# Reviewing a minibinder for the RsbRD N-terminal domain-containing protein

The starting design is a 73-residue, largely helical minibinder set against a bacterial target, the RsbT co-antagonist protein RsbRD N-terminal domain-containing protein.

Target sequence: MLLQEMLIENKGEILEVWVDRVLATYPEDGARIFKKEKNQFANPVGYAVKSSLWEVYALLFESETLEGLVPALNQLVKIRAVQEFIPSQAVSMAYKLKEVVKDFYHREKLADHEGWLTFEEKADILAYTLFDLYMASREQLHKTRLEEYRRGNPLLSEGGCCPSRLLPGNNAEKAKTLQNIL

Starting design: GKELIEKILYLFIFANKKFGDEYGDNFFGINFSDGDYYDKMYKELKKMNEKELEIVLKSYQEIFIIYILKIHR

Co-folded model of the target and the binder:
């Protein structure tokens, strides 16, 4: 069996393991909720991870082109940039994919060396794309914090996020309500 | 408790208005055409303990940061 055929035939199982390993980068209680809660409105983070990784997998292994890779990753990478993962953790998704596929490669006793080289090239493109997107997202966040600080508006400048400060506008009623919530 | 659930639902409703108007119906996979989404979400939140509710609340707080990044593009 060729590696390409194995990736298609075992898609659901590989993706389930890959999603689980990416979610495991969160603290234990968060990882549990993000994995277990199926309602996308109660669990927007877990939904974003699952949906992005499924789309990326299809682009890498079931498409003739990688067009769409950036938009498939963009929101997930922005989430992780806001969550302040270190760069290696933020882009580790590509390395976790290599680990998962390697485990399946050995389990299925494959001997497809050309297929493995092709897979590794695709995983490397994913890693470079993740790195570029993560750095761009971190740069935008830092530039926005600096601009906010220079204007005397500390919405994003205090090293963490106060949600009451994240909402634009000067509506006193909205601010009062959000302060009670945020 | 009930206070945390109310905070989460307020952020969800606000995000639904803000992102739906500016980015269409599919921000983070939220399907605004599902008429029962509020009731379904509320039922799931009621099953959660305070620690789990804090995690969900933090998730929505982080989503608002992403919104701000988009408005500064």
């Amino acid at each position: 069996m060729l590696l390409q055929e194995m990736l298609i035939e075992n898609k659901g199982e590989i993706l389930e393991v890959w999603v689980d390993r990416v979610l495991a980068t969160y603290p234990e209680d968060g990882a549990r909720i993000f994995k277990k809660e199926k309602n996308q409105f109660a669990n927007p983070v877990g939904y974003a991870v699952k949906s992005s990784l499924w789309e990326v997998y299809a682009l890498l292994f079931e498409s003739e082109t990688l067009e769409g890779l950036v938009p498939a990753l963009n929101q997930l990478v922005k989430i992780r940039a806001v969550q302040e993962f270190i760069p290696s953790q933020a882009v580790s998704m590509a390395y976790k994919l290599k680990e998962v596929v390697k485990d399946f490669y050995h389990r299925e006793k494959l001997a497809d060396h050309e297929g493995w080289l092709t897979f590794e090239e695709k995983a490397d493109i994913l890693a470079y794309t993740l790195f570029d997107l993560y750095m761009a997202s971190r740069e935008q966040l830092h530039k926005t914090r600096l601009e906010e600080y220079r204007r005397g508006n500390p919405l994003l400048s205090e090293g963490g996020c106060c949600p009451s400060r994240l909402l634009p506008g000067n509506n006193a009623e909205k601010a009062k309500t959000l302060q009670n919530i945020l | 408790g009930k206070e945390l659930i109310e905070k989460i639902l307020y952020l969800f409703i606000f995000a639904n208005k803000k992102f739906g108007d500016e980015y269409g119906d599919n921000f983070f996979g939220i399907n605004f055409s599902d008429g029962d989404y509020y009731d379904k979400m509320y039922k799931e939140l009621k099953k959660m303990n305070e620690k789990e509710l804090e995690i969900v609340l933090k998730s929505y707080q982080e989503i608002f940061i992403i919104y701000i990044l988009k408005i500064h593009r």

Structures and effects on binding all come from computer prediction, and none has been measured.

The binder's helix 4 runs from target D29 and I33, past P44 and V82, to L141 and T144. Binder F12, I30, Y37, M41 and Y60 surround F41 in a target loop, while helix 1 meets the target's C-terminal stretch. Each variant is built on and compared with the template, the best design so far. All mutations are in the binder.

## 1. Q to G at position 61

Q61, in helix 4, only grazes target L182. The variant ranks worse and is set aside. G61 brushes target C161 and L182, and the binder shifts. Glycine may make the helix less stable.

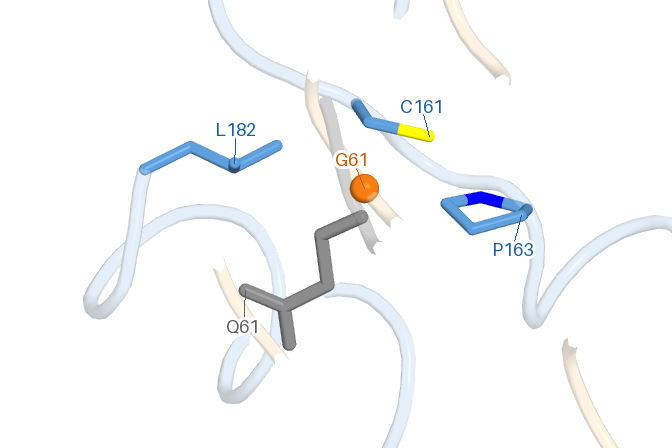
Q to G at position 61 near target C161, P163 and L182, with the old side chain gray, the new one orange and target residues blue. In every panel, a dashed line is a polar contact in that particular model; some don't hold up in repeat predictions, and the text doesn't count them.

## 2. Y to F at position 60

Y60, in helix 4, lies against target F41 and P44 and hydrogen-bonds to the F41 backbone. The mutation is expected to hurt greatly and is dropped. F60 keeps only the P44 contact. Since the two side chains differ by just a hydroxyl, the lost hydrogen bond is the likely cause.

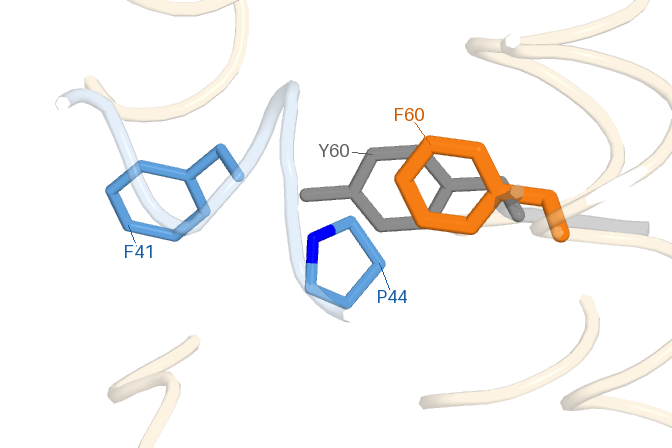
Y to F at position 60, beside target F41 and P44.

## 3. K to R at position 7

K7, in helix 1, rests on target I181. The swap is predicted to be tolerated without gain, so the template stays. R7 finds no lasting partner, suggesting that the I181 contact contributes little.

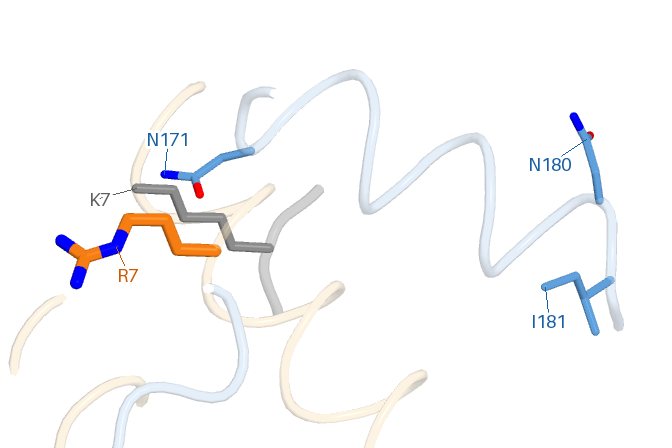
K to R at position 7, near target N171, N180 and I181.

## 4. Q to M at position 61, Y to R at position 67

In helix 4, Q61 skims target L182 and Y67 has no consistent target contact. The variant scores far below the template and is discarded. The binder shifts, with M61 against target C161 and P163 and R67 hydrogen-bonded to target Q75. These new contacts do not explain the decline, and either mutation could be responsible.

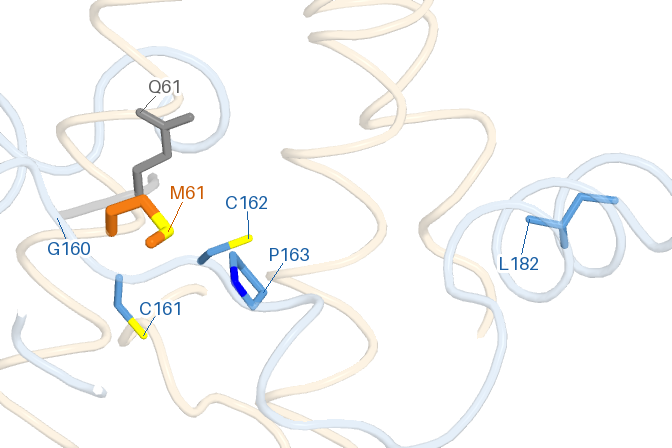
Q to M at position 61, with target G160, C161, C162, P163 and L182.

## 5. Y to F at position 10

Y10, in helix 1, touches target T177, L178 and I181. The variant ranks about level and is not adopted. F10 keeps I181 and trades the other two for target P163 and L167. One largely hydrophobic patch seems to serve as well as the other.

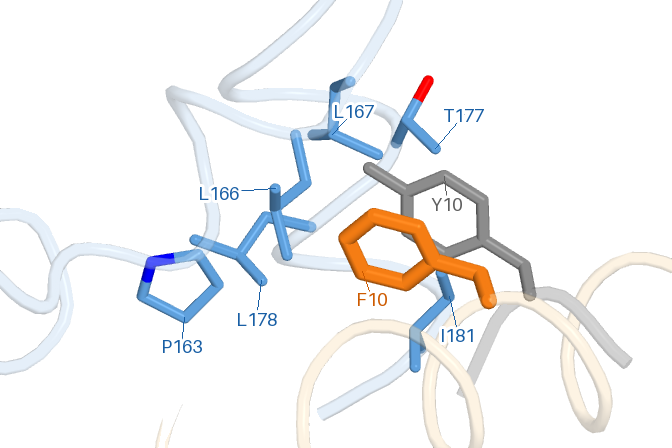
Y to F at position 10, among target P163, L166, L167, T177, L178 and I181.

## 6. K to Q at position 7, Y to V at position 60, H to A at position 72

K7 touches target I181, Y60 contacts target P44 and bonds to the F41 backbone, and H72, just past helix 4, grazes target T144. The combination is expected to reduce affinity and is not kept. Q7 and A72 make no stable contact, and V60 reaches only P44. Variant 2 makes the missing hydrogen bond a suspect, though its share cannot be separated here.

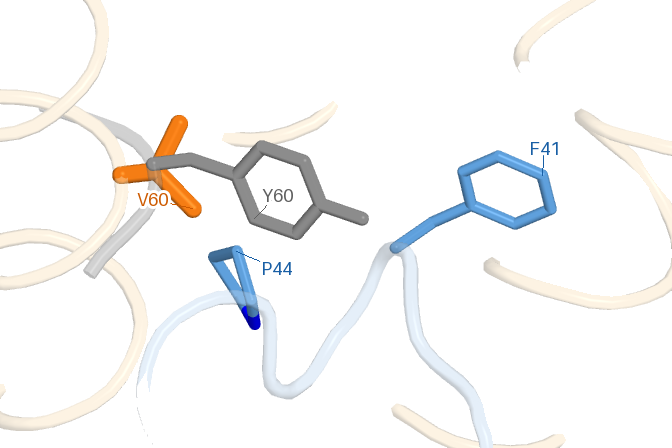
Y to V at position 60, beside target F41 and P44.

## 7. L to Q at position 45, L to Q at position 69

L45, in helix 3, lightly touches target A42, while L69, late in helix 4, sits against target L141 and T144. The pair is predicted to be severely damaging and is rejected. No reliable binding arrangement emerges. Polar amides may suit the target patch or the binder's own core poorly, but neither mutation is tested alone.

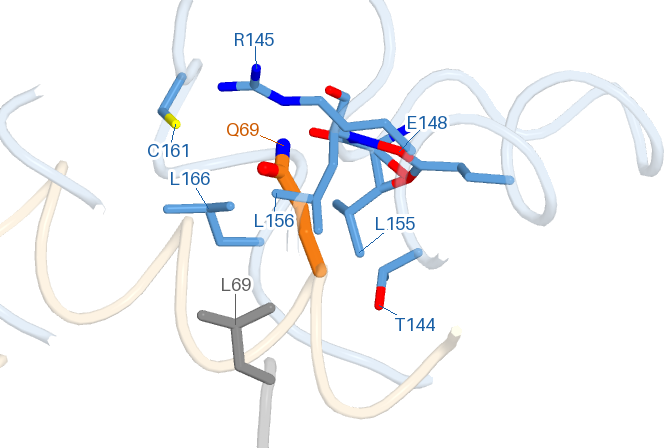
L to Q at position 69, overlaid on the earlier design's pose, with target T144, R145, E148, L155, L156, C161 and L166.

## 8. L to V at position 69

L69 contacts target L141 and T144. This mutation is expected to help, and the variant becomes the template. V69 keeps both partners and adds target Q140. The binder shifts, bringing its F28 onto target P44 and its I65 onto target L156, while K7 and Y10 leave target I181. A hydrophobic side chain that branches nearer the backbone may let helix 4 seat better.

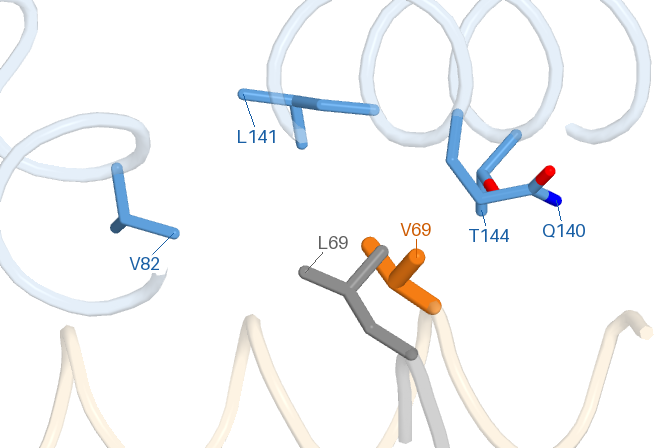
L to V at position 69, with target V82, Q140, L141 and T144.

## 9. M to Q at position 41

Binder M41, in helix 3, now lies against target F41 and A42. The variant scores about the same, and methionine stays. Q41 touches only F41, which binder I8 and L9 also reach. With so many neighbours around that ring, methionine itself may be dispensable.

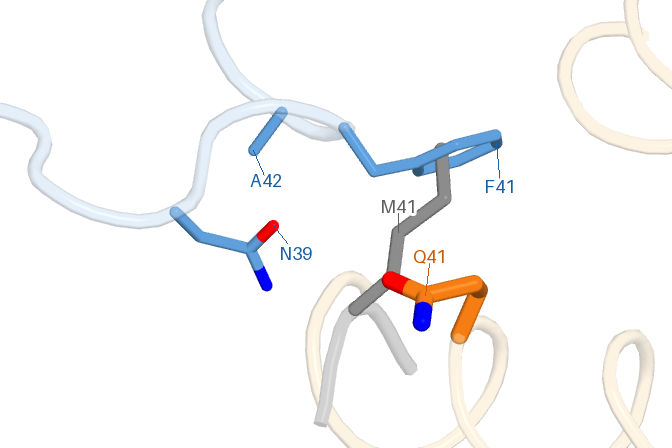
M to Q at binder position 41, near target N39, F41 and A42.

## 10. F to Y at position 14, F to I at position 27, I to Y at position 55

F14, in helix 1, touches target L167. Loop residue F27 lies against target Q75 and bonds to it through the backbone, and I55, in helix 4, covers target D29, G30 and F34. The variant ranks much worse and is dropped. Y14 moves to target P163 and L178, I27 loses Q75, and Y55 exchanges F34 for target I33. The lost Q75 contact or the extra bulk at 55 could each be costly.

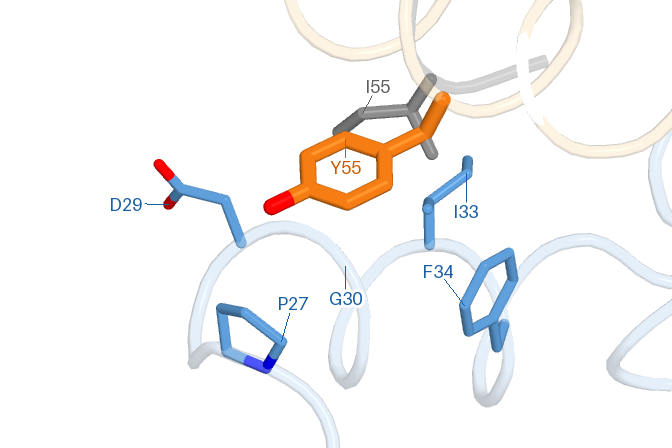
I to Y at position 55, with target P27, D29, G30, I33 and F34.

## 11. F to L at position 14, E to R at position 62

F14 rests on target L167, while E62, in helix 4, meets target V82 and Q83 and hydrogen-bonds to the latter. The pair is expected to reduce affinity sharply and is discarded. The binder cannot be placed with confidence. A longer, oppositely charged side chain could disrupt the Q83 bond, although the change at 14 may contribute.

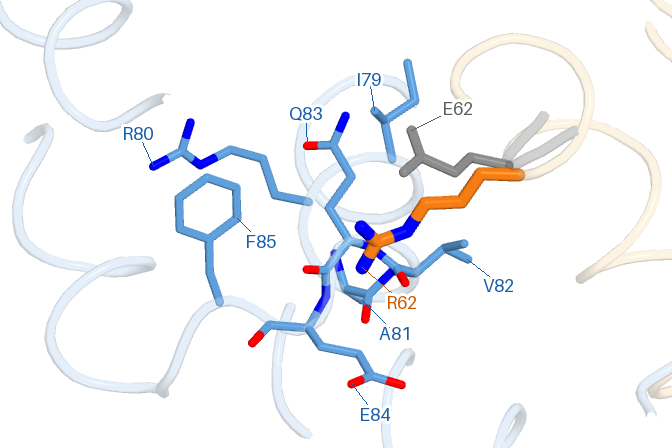
E to R at position 62, overlaid on the earlier design's pose, beside target residues I79 through F85.

## 12. Y to V at position 10, F to R at position 14

Both helix 1 rings lean on target L167 in this template. The variant scores below it and is not retained. Neither V10 nor R14 holds a target contact, and binder F28 leaves target P44. Losing hydrophobic cover over L167 is a plausible reason.

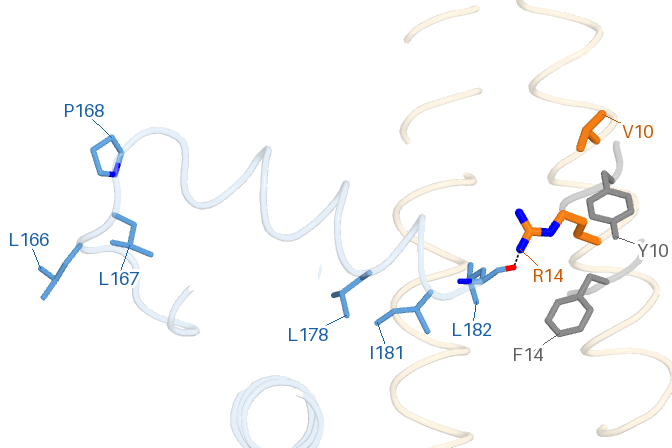
Y to V at position 10 and F to R at position 14, near target L166, L167, P168, L178, I181 and L182.

## 13. K to L at position 40, E to F at position 52

K40, in helix 3, brushes target N39, and E52, early in helix 4, touches target I33. The mutations are predicted to be highly damaging and are left behind. L40 has no regular partner, F52 meets target I33 and E37, and binder Y37 loses target F41. A bulky ring may fit badly beside the charged target E37, but the contacts give no clear explanation.

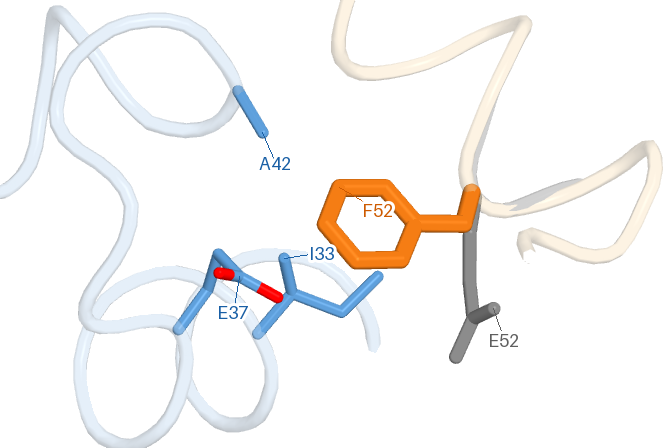
E to F at position 52, with target I33, E37 and A42.

## 14. G to F at position 24, Y to H at position 60

G24, in helix 2, makes no persistent target contact. Y60 touches target F41 and P44 and bonds to the F41 backbone. The variant scores far above the template and replaces it. H60 keeps the hydrogen bond and the F41 contact but leaves P44, while binder I8 and L9 close on F41. F24 stays off the target. Histidine may supply the same bond from a better-fitting ring, though F24 could also help through the binder's fold.

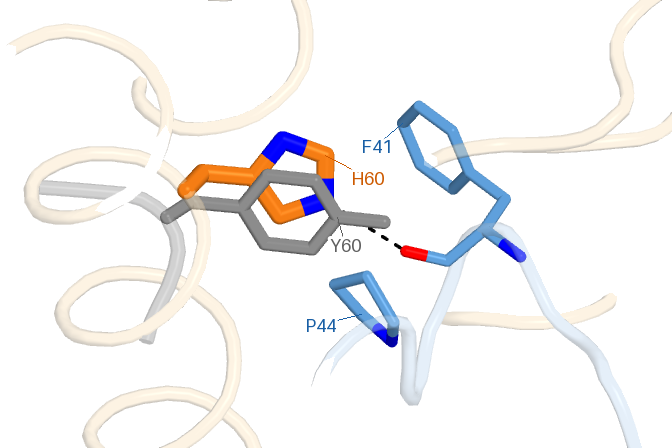
Y to H at position 60, beside target F41 and P44.

## 15. F to G at position 12, F to L at position 24, V to I at position 69

F12, in helix 1, touches target F41, F24 has no steady partner on the target, and V69 meets target Q140, L141 and T144. The combination is expected to enhance affinity and becomes the template. G12 gives up its contact, L24 grazes F41, and I69 keeps all three partners. The binder shifts, and its Y37 returns to F41. Repacking around that ring or a fuller fit at 69 may account for the gain.

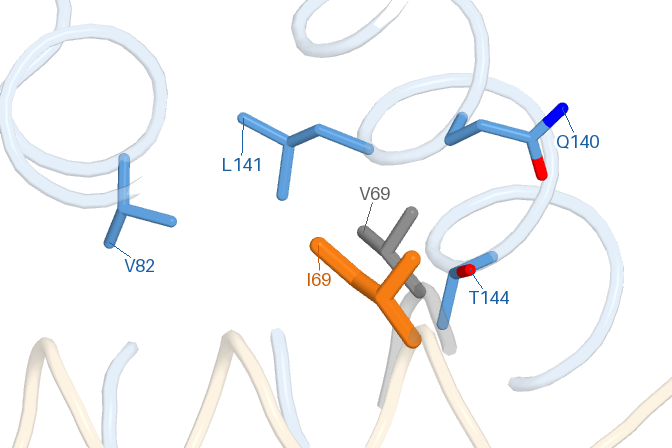
V to I at position 69, with target V82, Q140, L141 and T144.

## 16. I to L at position 65, H to N at position 72, R to Q at position 73

I65, in helix 4, touches target V82 and L156. At the binder's tail, H72 skims target R151 and R73 rests on target Q140. The variant ranks about even, leaving the template unchanged. The binder shifts, L65 adds target L141 and C161, N72 hydrogen-bonds to target T144, and Q73 keeps Q140. The extra contacts bring no clear predicted benefit.

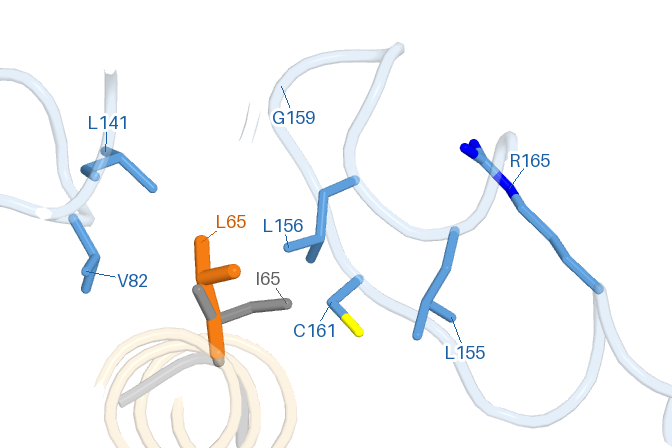
I to L at position 65, among target V82, L141, L155, L156, G159, C161 and R165.

## The final design and what the predictions favor

The best design is variant 15, which differs from the start by F to G at position 12, G to L at position 24, Y to H at position 60 and L to I at position 69. It ranks far better than the start, and its interface is predicted with confidence.

Final design: GKELIEKILYLGIFANKKFGDEYLDNFFGINFSDGDYYDKMYKELKKMNEKELEIVLKSHQEIFIIYIIKIHR

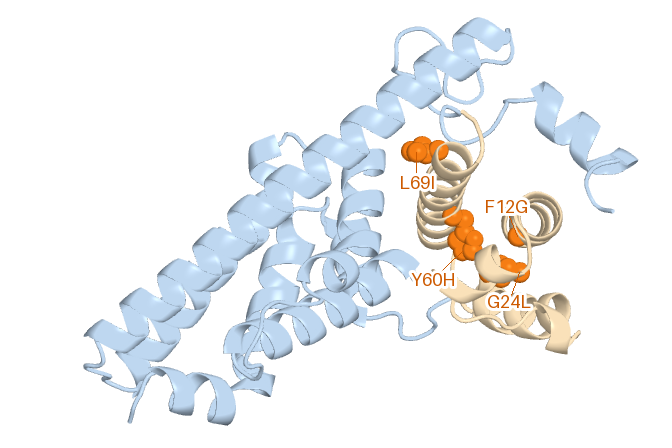
The whole final complex, with the target pale blue, the binder pale orange and the side chains that differ from the start as orange spheres.

The predictions favor a binder that encloses target F41 and lays helix 4 along the neighbouring surface. In the final model, binder I8, L9, F28, I30, Y37, M41 and L45 surround that ring. Position 60 appears to need a side chain that hydrogen-bonds to the F41 backbone, with histidine in the best designs. Position 69 favors a hydrophobic side chain branched near the backbone, valine or isoleucine, against target Q140, L141 and T144.

The modelled interface also rests on hydrophobic binder residues F27, I55, I63, I65 and I66, on a salt bridge from binder K51 to target D29, and on a hydrogen bond from binder E62 to target Q83. Conservative swaps at binder positions 7 and 10, and glutamine at 41, are predicted to be tolerated.

The predictions argue most directly against phenylalanine at 60 and glycine at 61. With less certainty, because these appear only in combinations, they disfavor glutamine at 45 and 69, arginine at 62, aromatic rings at 52 and 55, and replacing F14 or F27.